Mutating a nanobody against an archaeal protein

The target is a reverse transcriptase domain-containing protein from Archaea, and the sequence used here may be just one domain of it. The site is a mostly helical surface that mixes nonpolar and charged side chains.

Target sequence: MIAVDTKSAYDCIEADMRAIVGDMAPAMLRKRLRDVHADVANLTREDLEKIVVLLRDRTFPSILGADGAQAKAVQYLAWIGDGP

Starting nanobody: QWQLVESGGGLVQAGGSLRLSCTASGFTDGPDLTGWYRQTAGNEREWVALILKNGFKNYADSVKGRFTISRDNAKNTVYLQMNSLKPEDTAVYYCTAINFDSPPDDDDYWGQGTPVTVSS

Numbering runs sequentially along each chain, without an antibody scheme. Mutations are always in the binder, and the residues they touch belong to the target. Every verdict on binding comes from a computed assessment of a predicted structure, so neither structures nor outcomes are measured.

1. Problem: In CDR3, Ile98 has no lasting contact, while Asp107 forms a salt bridge with target Arg58. What do Ile98Val and Asp107Glu do? Solution: The pair is predicted to be helpful and is carried forward. Glu107 bridges to target Lys31, Arg32 and Arg58, despite the nearby negative charge of Asp35, and Val98 grazes Lys31. The longer acid probably reaches this basic cluster more easily, though neither mutation is tested alone.

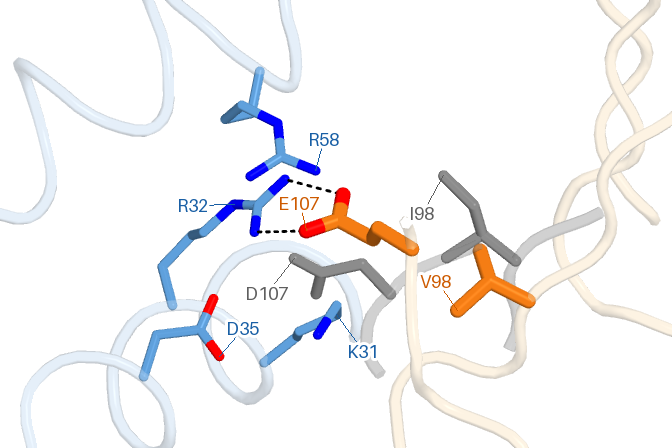
Asp107Glu and Ile98Val, with old side chains gray, new ones orange, and target Lys31, Arg32, Asp35 and Arg58 blue. Only one of the repeated predictions is pictured each time, with dashes for its possible hydrogen bonds; only those that persist from model to model count as bonds in the text.

2. Problem: Asn54 in CDR2 hydrogen-bonds to target Asp23 and the Val21 backbone and touches Met24; Asp101 in CDR3 pairs with Arg30. How do Asn54Asp and Asp101Phe fare? Solution: They are predicted to be very harmful. The binder repositions, with Phe101 against target Met24, Ala27 and Met28, and Asp54 makes neither hydrogen bond. A likely cost is the missing amide donor.

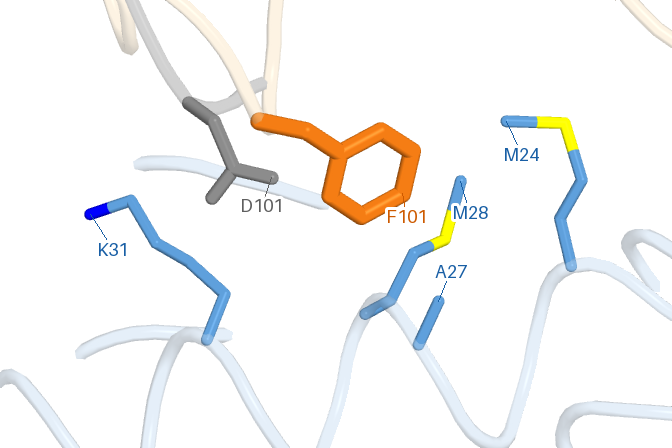
Asp101Phe by target Met24, Ala27, Met28 and Lys31, with the old binder overlaid on the new pose.

3. Problem: Binder Asn58 hydrogen-bonds to the backbone of target Ser62 and Ile63, and Asp108 pairs with the target's Arg58. What follows from Asn58Arg and Asp108Thr? Solution: The change is predicted to be harmful. The binder settles differently, its new arginine only skimming Ile63 and Leu64 and Thr108 finding no stable partner. The lost polar bonds may explain the decline.

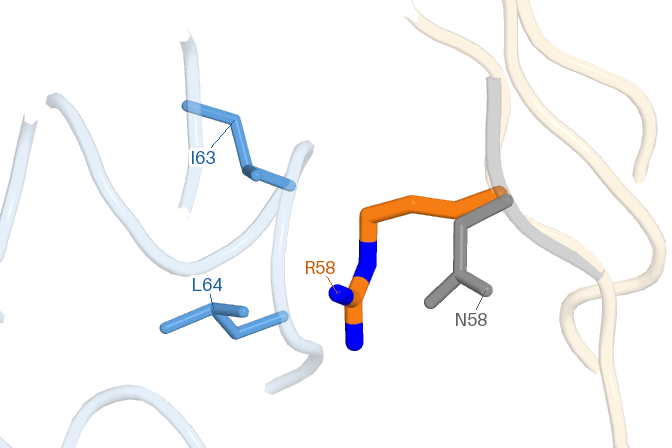
Asn58Arg by target Ile63 and Leu64, with the old binder overlaid on the new pose.

4. Problem: Val98 grazes target Lys31, while Phe100 lies across Met24, Ala27, Met28 and Lys31 and bonds to Arg34 through its own backbone. What about Val98Gln with Phe100Ile? Solution: A strongly harmful effect is predicted. Ile100 keeps Ala27, Met28 and the backbone bond, Gln98 brushes Arg32 and Arg58, and Glu107 loses its bridges to Lys31 and Arg32. Isoleucine may cover this nonpolar patch less well than a broad ring.

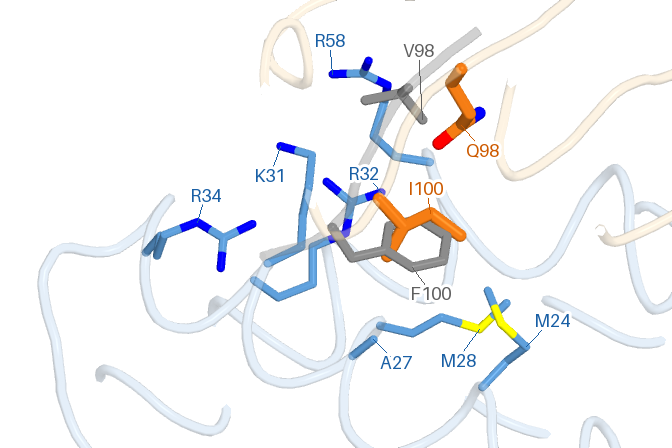
Phe100Ile and Val98Gln among target Met24, Ala27, Met28, Lys31, Arg32, Arg34 and Arg58.

5. Problem: Phe100 covers the target's methionine patch, and Glu107 engages its basic cluster. What happens with Phe100His and Glu107Ile? Solution: This variant is predicted to be very harmful. The binder cannot be placed reliably, so its contacts offer no explanation. A more polar ring and a missing charge could each contribute.

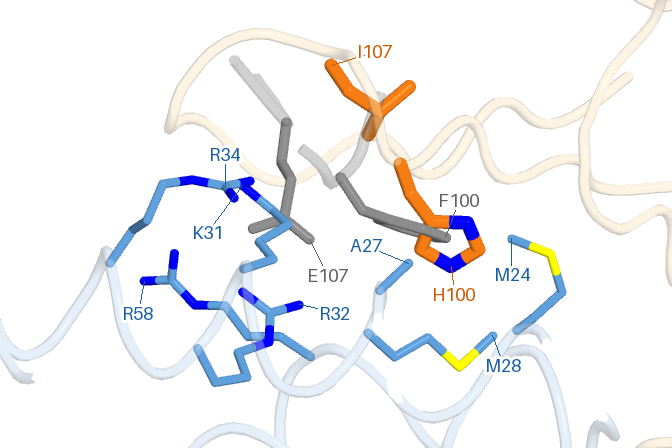
Phe100His and Glu107Ile with target Met24, Ala27, Met28, Lys31, Arg32, Arg34 and Arg58.

6. Problem: Phe56 in CDR2 rests on target Val21 and Ile63; Glu107 pairs with Lys31, Arg32 and Arg58. Where do Phe56Trp and Glu107Leu lead? Solution: Together they are predicted to be harmful. Trp56 keeps the old contacts and adds Ile20, including a hydrogen bond to its backbone, but Leu107 merely brushes Arg58 and Ser62. The lost salt bridges plausibly outweigh that gain.

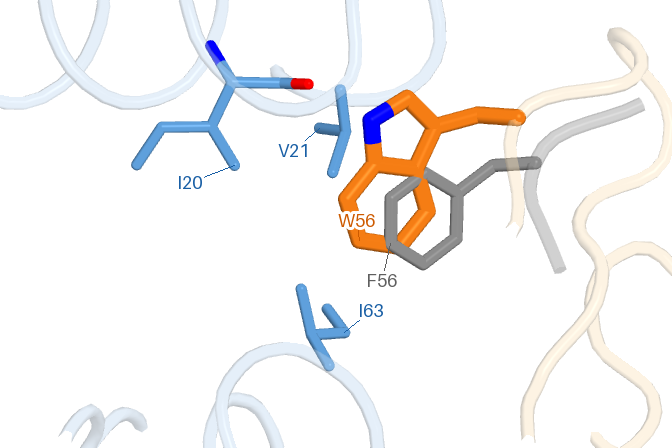
Phe56Trp beside target Ile20, Val21 and Ile63.

7. Problem: Asp101 pairs with target Arg30, and Glu107 with the basic cluster. How does the design respond to Asp101Lys and Glu107Thr? Solution: The mutations are predicted to be severely harmful. Both positions lose their salt bridges, leaving Lys101 faintly touching Met24 and Arg34, and Thr107 grazing Arg58. A more positive loop probably suits this basic surface poorly.

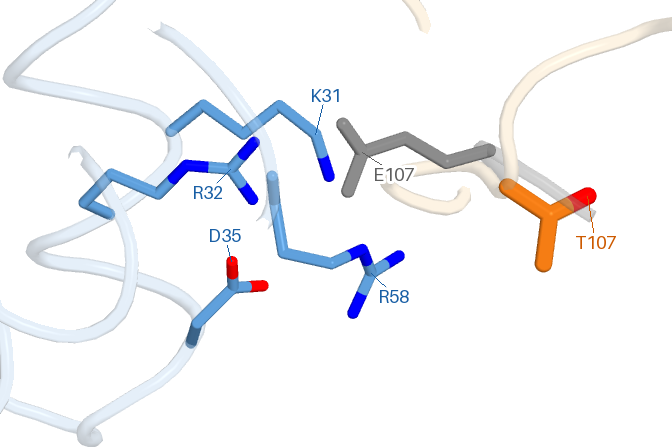
Glu107Thr with target Lys31, Arg32, Asp35 and Arg58.

8. Problem: Leu50 in CDR2 sits against target Ser62, and Val98 just reaches Lys31. What comes of Leu50Ser and Val98Trp? Solution: Predicted to be helpful, this variant becomes the best design so far. The binder reorients, with Ser50 hydrogen-bonding to the backbone of Ser62 and Ile63 and Trp98 resting on Thr59. Binder Leu33 now meets Ser62 and Ile63, framework Trp47 bonds to the Ser62 backbone, and Asp106 takes over the basic cluster from Glu107. A small hydroxyl may let the target backbone approach while the indole fills space, but their contributions cannot be separated.

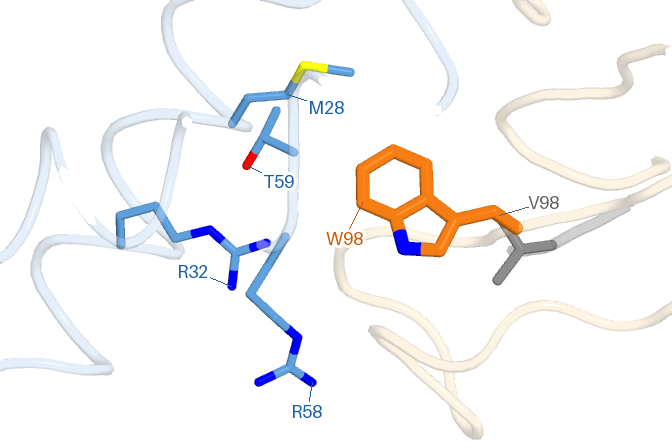
Val98Trp by target Met28, Arg32, Arg58 and Thr59, with the old binder overlaid on the new pose.

9. Problem: In this design, Asp32 of CDR1 touches target Met24, and Asp101 lies against Lys31 while pairing with Arg34. What do Asp32Met and Asp101Tyr bring? Solution: They are predicted to be harmful. Met32 still meets Met24, and Tyr101 covers Ala27, Met28 and Lys31, while binder Phe100 leaves Met24. The added packing may not repay the lost salt bridge.

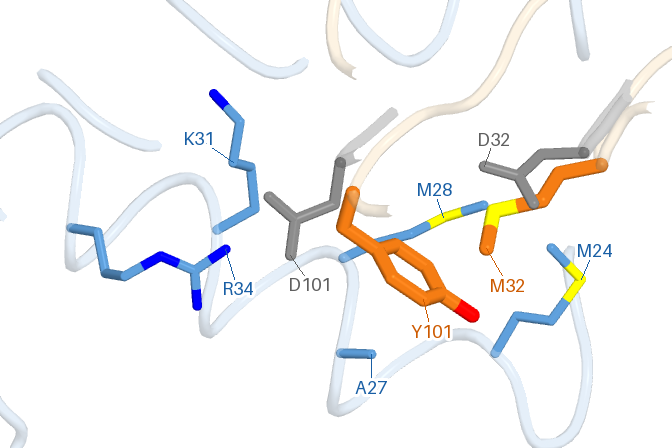
Asp101Tyr and Asp32Met near target Met24, Ala27, Met28, Lys31 and Arg34.

10. Problem: Leu52 in CDR2 contacts target Val21, and Asp106 bridges to Lys31, Arg32 and Arg58. How do Leu52Trp and Asp106Tyr compare? Solution: The prediction is that they are very harmful. Trp52 spreads over Val21, Met24, Met28 and Ile63, while Tyr106 disengages. The binder moves, losing the Leu33 contacts and the bond from Asn54 to target Asp23. The bulky indole may unseat its neighbours.

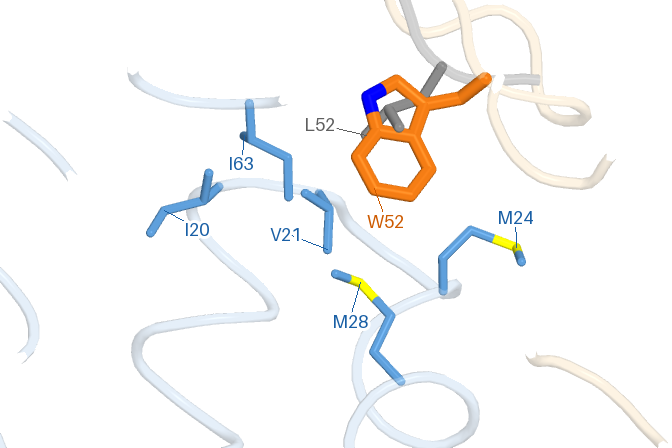
Leu52Trp among target Ile20, Val21, Met24, Met28 and Ile63.

11. Problem: With Leu52 on target Val21 and Asp101 at Lys31 and Arg34, what is the effect of Leu52Val and Asp101Thr? Solution: It is predicted to be strongly harmful. Val52 touches Val21 and Met24, Thr101 meets Ala27 and Met28, and binder Ser50 loses its bond to Ser62. Either the missing salt bridge or an altered CDR2 fit could be responsible.

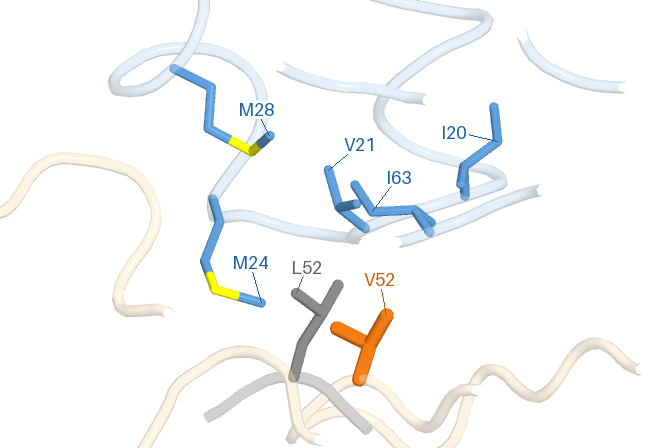
Leu52Val with target Ile20, Val21, Met24, Met28 and Ile63.

12. Problem: Leu52 meets target Val21, and Asp106 the basic cluster. What if the mutations are Leu52Tyr and Asp106Gln? Solution: This pair is predicted to be very harmful. Tyr52 reaches Val21, Met24 and Ile63, Gln106 has no lasting partner, and binder Trp98 leaves Thr59. A ring at 52 may disturb the surrounding fit even as it touches more of the target.

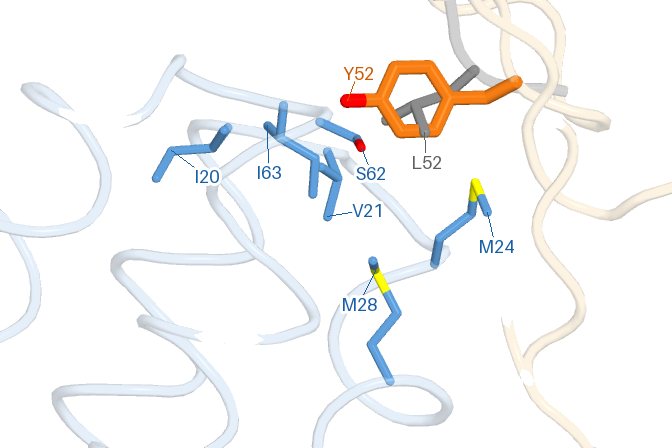
Leu52Tyr near target Ile20, Val21, Met24, Met28, Ser62 and Ile63.

13. Problem: Binder Asp32 touches target Met24, and Asp105 in CDR3 pairs with Lys31. What results from Asp32Lys and Asp105Gly? Solution: A severely harmful change is predicted. Lys32 stays on Met24, while Gly105 has only a glancing contact with Arg58. Both mutations make the binder more positive, which is probably unfavourable here, and glycine may also loosen the loop.

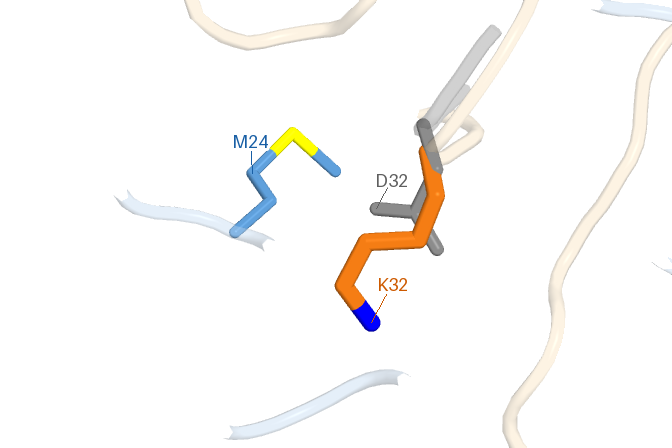
Asp32Lys beside target Met24.

14. Problem: Leu52 rests on target Val21, and Asp105 bridges to Lys31. How do Leu52Thr and Asp105Glu fare? Solution: They are predicted to be very harmful. Thr52 touches Val21 and Met24, Glu105 gives up the bridge and skims Arg58, and binder Asn54 loses its bond to Asp23. Keeping a charge seems insufficient to keep its salt bridge, and threonine may be a poor substitute for leucine.

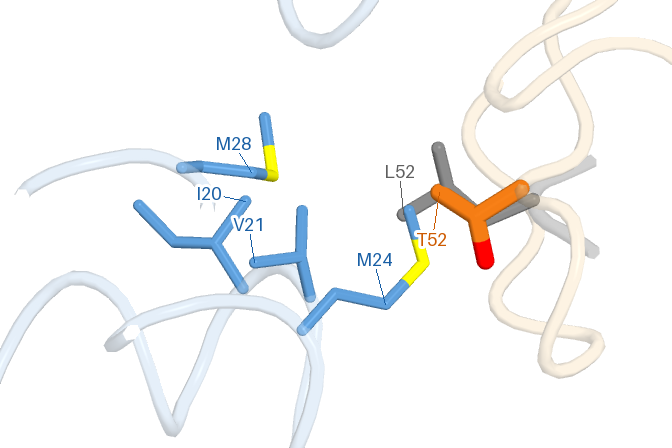
Leu52Thr by target Ile20, Val21, Met24 and Met28.

15. Problem: Leu33 in CDR1 lies against target Ser62 and Ile63; Asn54 bonds to Asp23 and the Val21 backbone. What about Leu33Tyr with Asn54Val? Solution: The combination is predicted to be strongly harmful. No dependable arrangement of the complex emerges, so the reason is uncertain. Valine cannot make the amide's hydrogen bonds, and tyrosine may fit poorly where leucine sits.

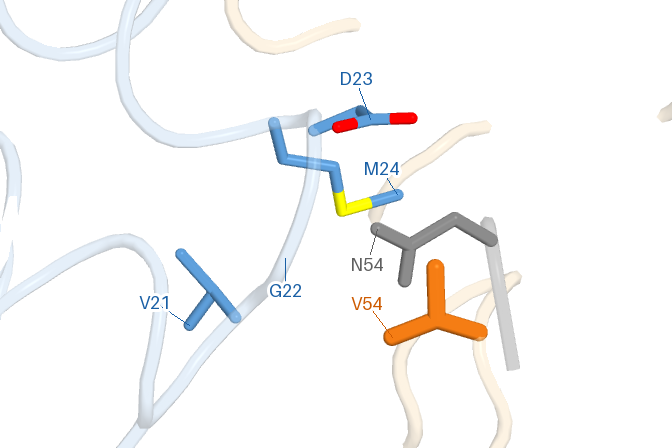
Asn54Val with target Val21, Gly22, Asp23 and Met24.

16. Problem: Leu33 touches target Ser62 and Ile63, while Phe56 covers Ile20, Val21 and Gly22. What happens when Leu33Tyr comes with Phe56Leu? Solution: This too is predicted to be very harmful. Tyr33 keeps both partners and bonds to the Ser62 backbone, but Leu56 makes only slight contacts. Binder Asn54 loses Asp23 and Trp98 loses Thr59, suggesting that the disturbance spreads across the interface.

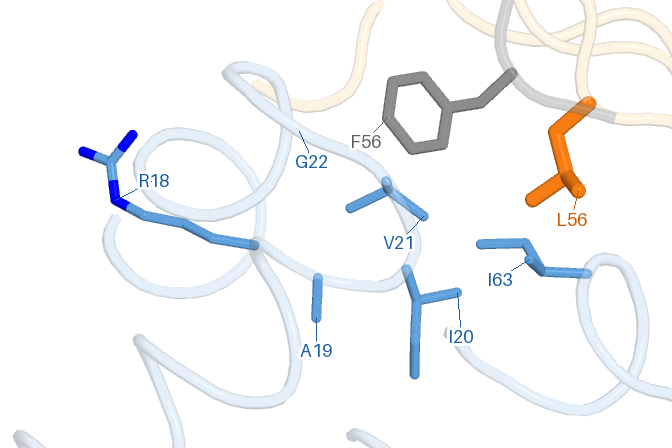
Phe56Leu beside target Arg18 through Gly22 and Ile63.

17. Problem: Leu52 and Phe56 share target Val21, with the ring also on Ile20 and Gly22. Where do Leu52Ala and Phe56Tyr lead? Solution: Their effect is predicted to be severely harmful. Ala52 hardly reaches Met24, Tyr56 retains only Ile20, and the bond from Asn54 to target Asp23 disappears. Uncovering the nonpolar Val21 is a plausible cause.

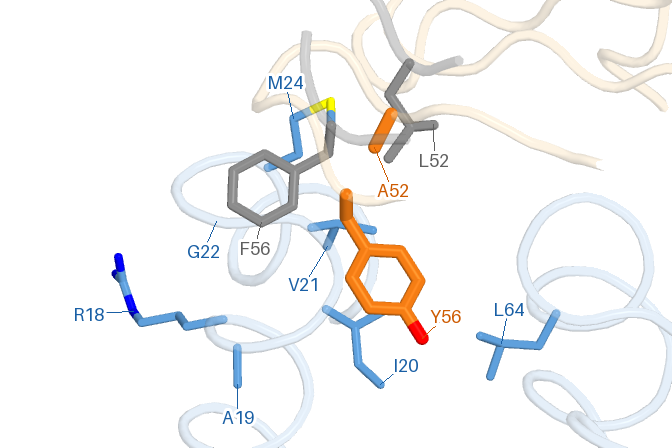
Phe56Tyr and Leu52Ala near target Arg18 through Gly22, Met24 and Leu64.

18. Problem: Phe56 covers target Ile20 through Gly22, and Asp106 pairs with Lys31, Arg32 and Arg58. What do Phe56Ser and Asp106Ser do? Solution: They are predicted to be harmless, about level with the best design so far, and are not carried forward. Neither serine holds a contact, but the binder repositions, bringing Tyr37 against target Ser62, Leu52 against Ile63 and Trp98 against Arg58. This may compensate, although the contacts do not fully explain so mild a result.

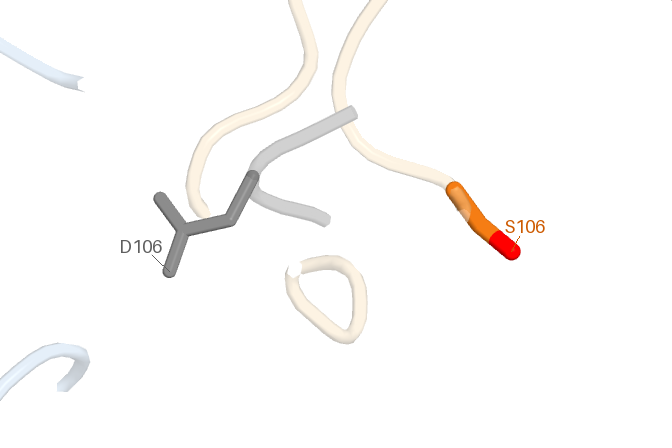
Asp106Ser, with the old binder overlaid on the new pose and no target residue near enough to draw.

19. Problem: Leu33 meets target Ser62 and Ile63, and Phe56 spans Ile20 through Gly22. How do Leu33His and Phe56Leu fare? Solution: The pair is predicted to be very harmful. His33 hydrogen-bonds to Ser62 but lets go of Ile63, and Leu56 keeps only Val21. Since variant 18 manages without the ring at 56, suspicion leans toward position 33, though neither mutation is isolated.

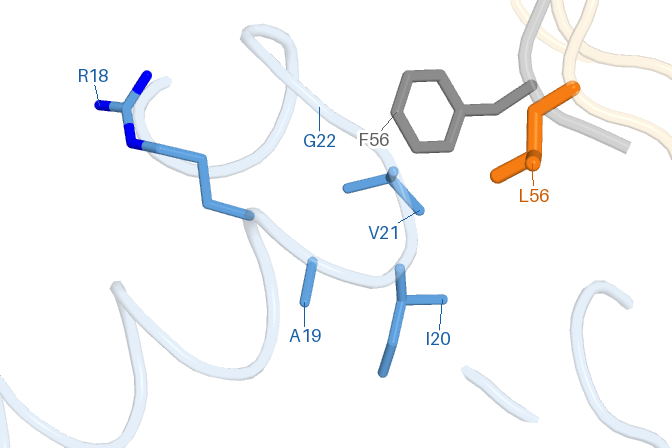
Phe56Leu beside target Arg18 through Gly22.

The best design overall is variant 8, which differs from the start by Leu50Ser, Ile98Trp and Asp107Glu and is predicted to bind far better.

Final nanobody: QWQLVESGGGLVQAGGSLRLSCTASGFTDGPDLTGWYRQTAGNEREWVASILKNGFKNYADSVKGRFTISRDNAKNTVYLQMNSLKPEDTAVYYCTAWNFDSPPDDEDYWGQGTPVTVSS

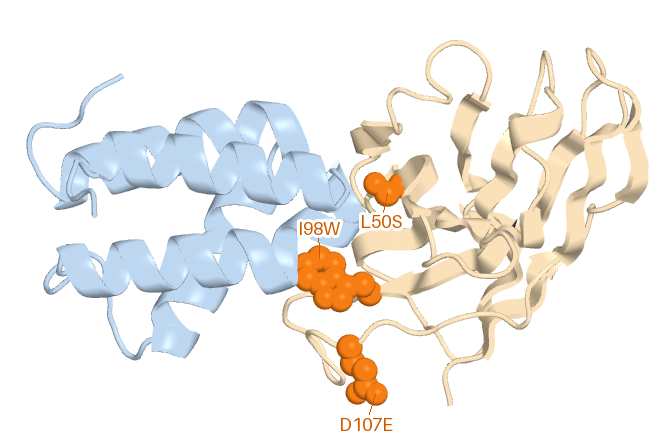
The whole final complex, with the target pale blue, the binder pale orange and the side chains that differ from the start as orange spheres.

What, then, does this target want from a binder? Around target Thr59, Ser62 and Ile63, the predictions favor a small hydrogen-bonding serine at binder position 50 together with tryptophan at 98, supported by Leu33, Tyr37 and Trp47. Along target Val21 to Met28, they favor a medium aliphatic side chain at 52, an amide at 54 and a nonpolar ring at 100. Every variant replacing Leu33, Leu52, Asn54 or Phe100 is predicted to be very harmful, although each carries a second mutation that may share the blame.

Facing target Lys31, Arg32, Arg34 and Arg58, the predictions favor an acidic CDR3. Glu107 engages the cluster in the earlier arrangement, and Asp101, Asp105 and Asp106 supply the salt bridges in the final one. A well-connected residue can still be dispensable, since Asp106 and Phe56 can become serines together at little predicted cost.

The predictions argue against rings at 33, larger or smaller replacements for Leu52, and trading the binder's acids for lysine. They also caution against bulky side chains that gain contacts of their own while existing hydrogen bonds and salt bridges are lost.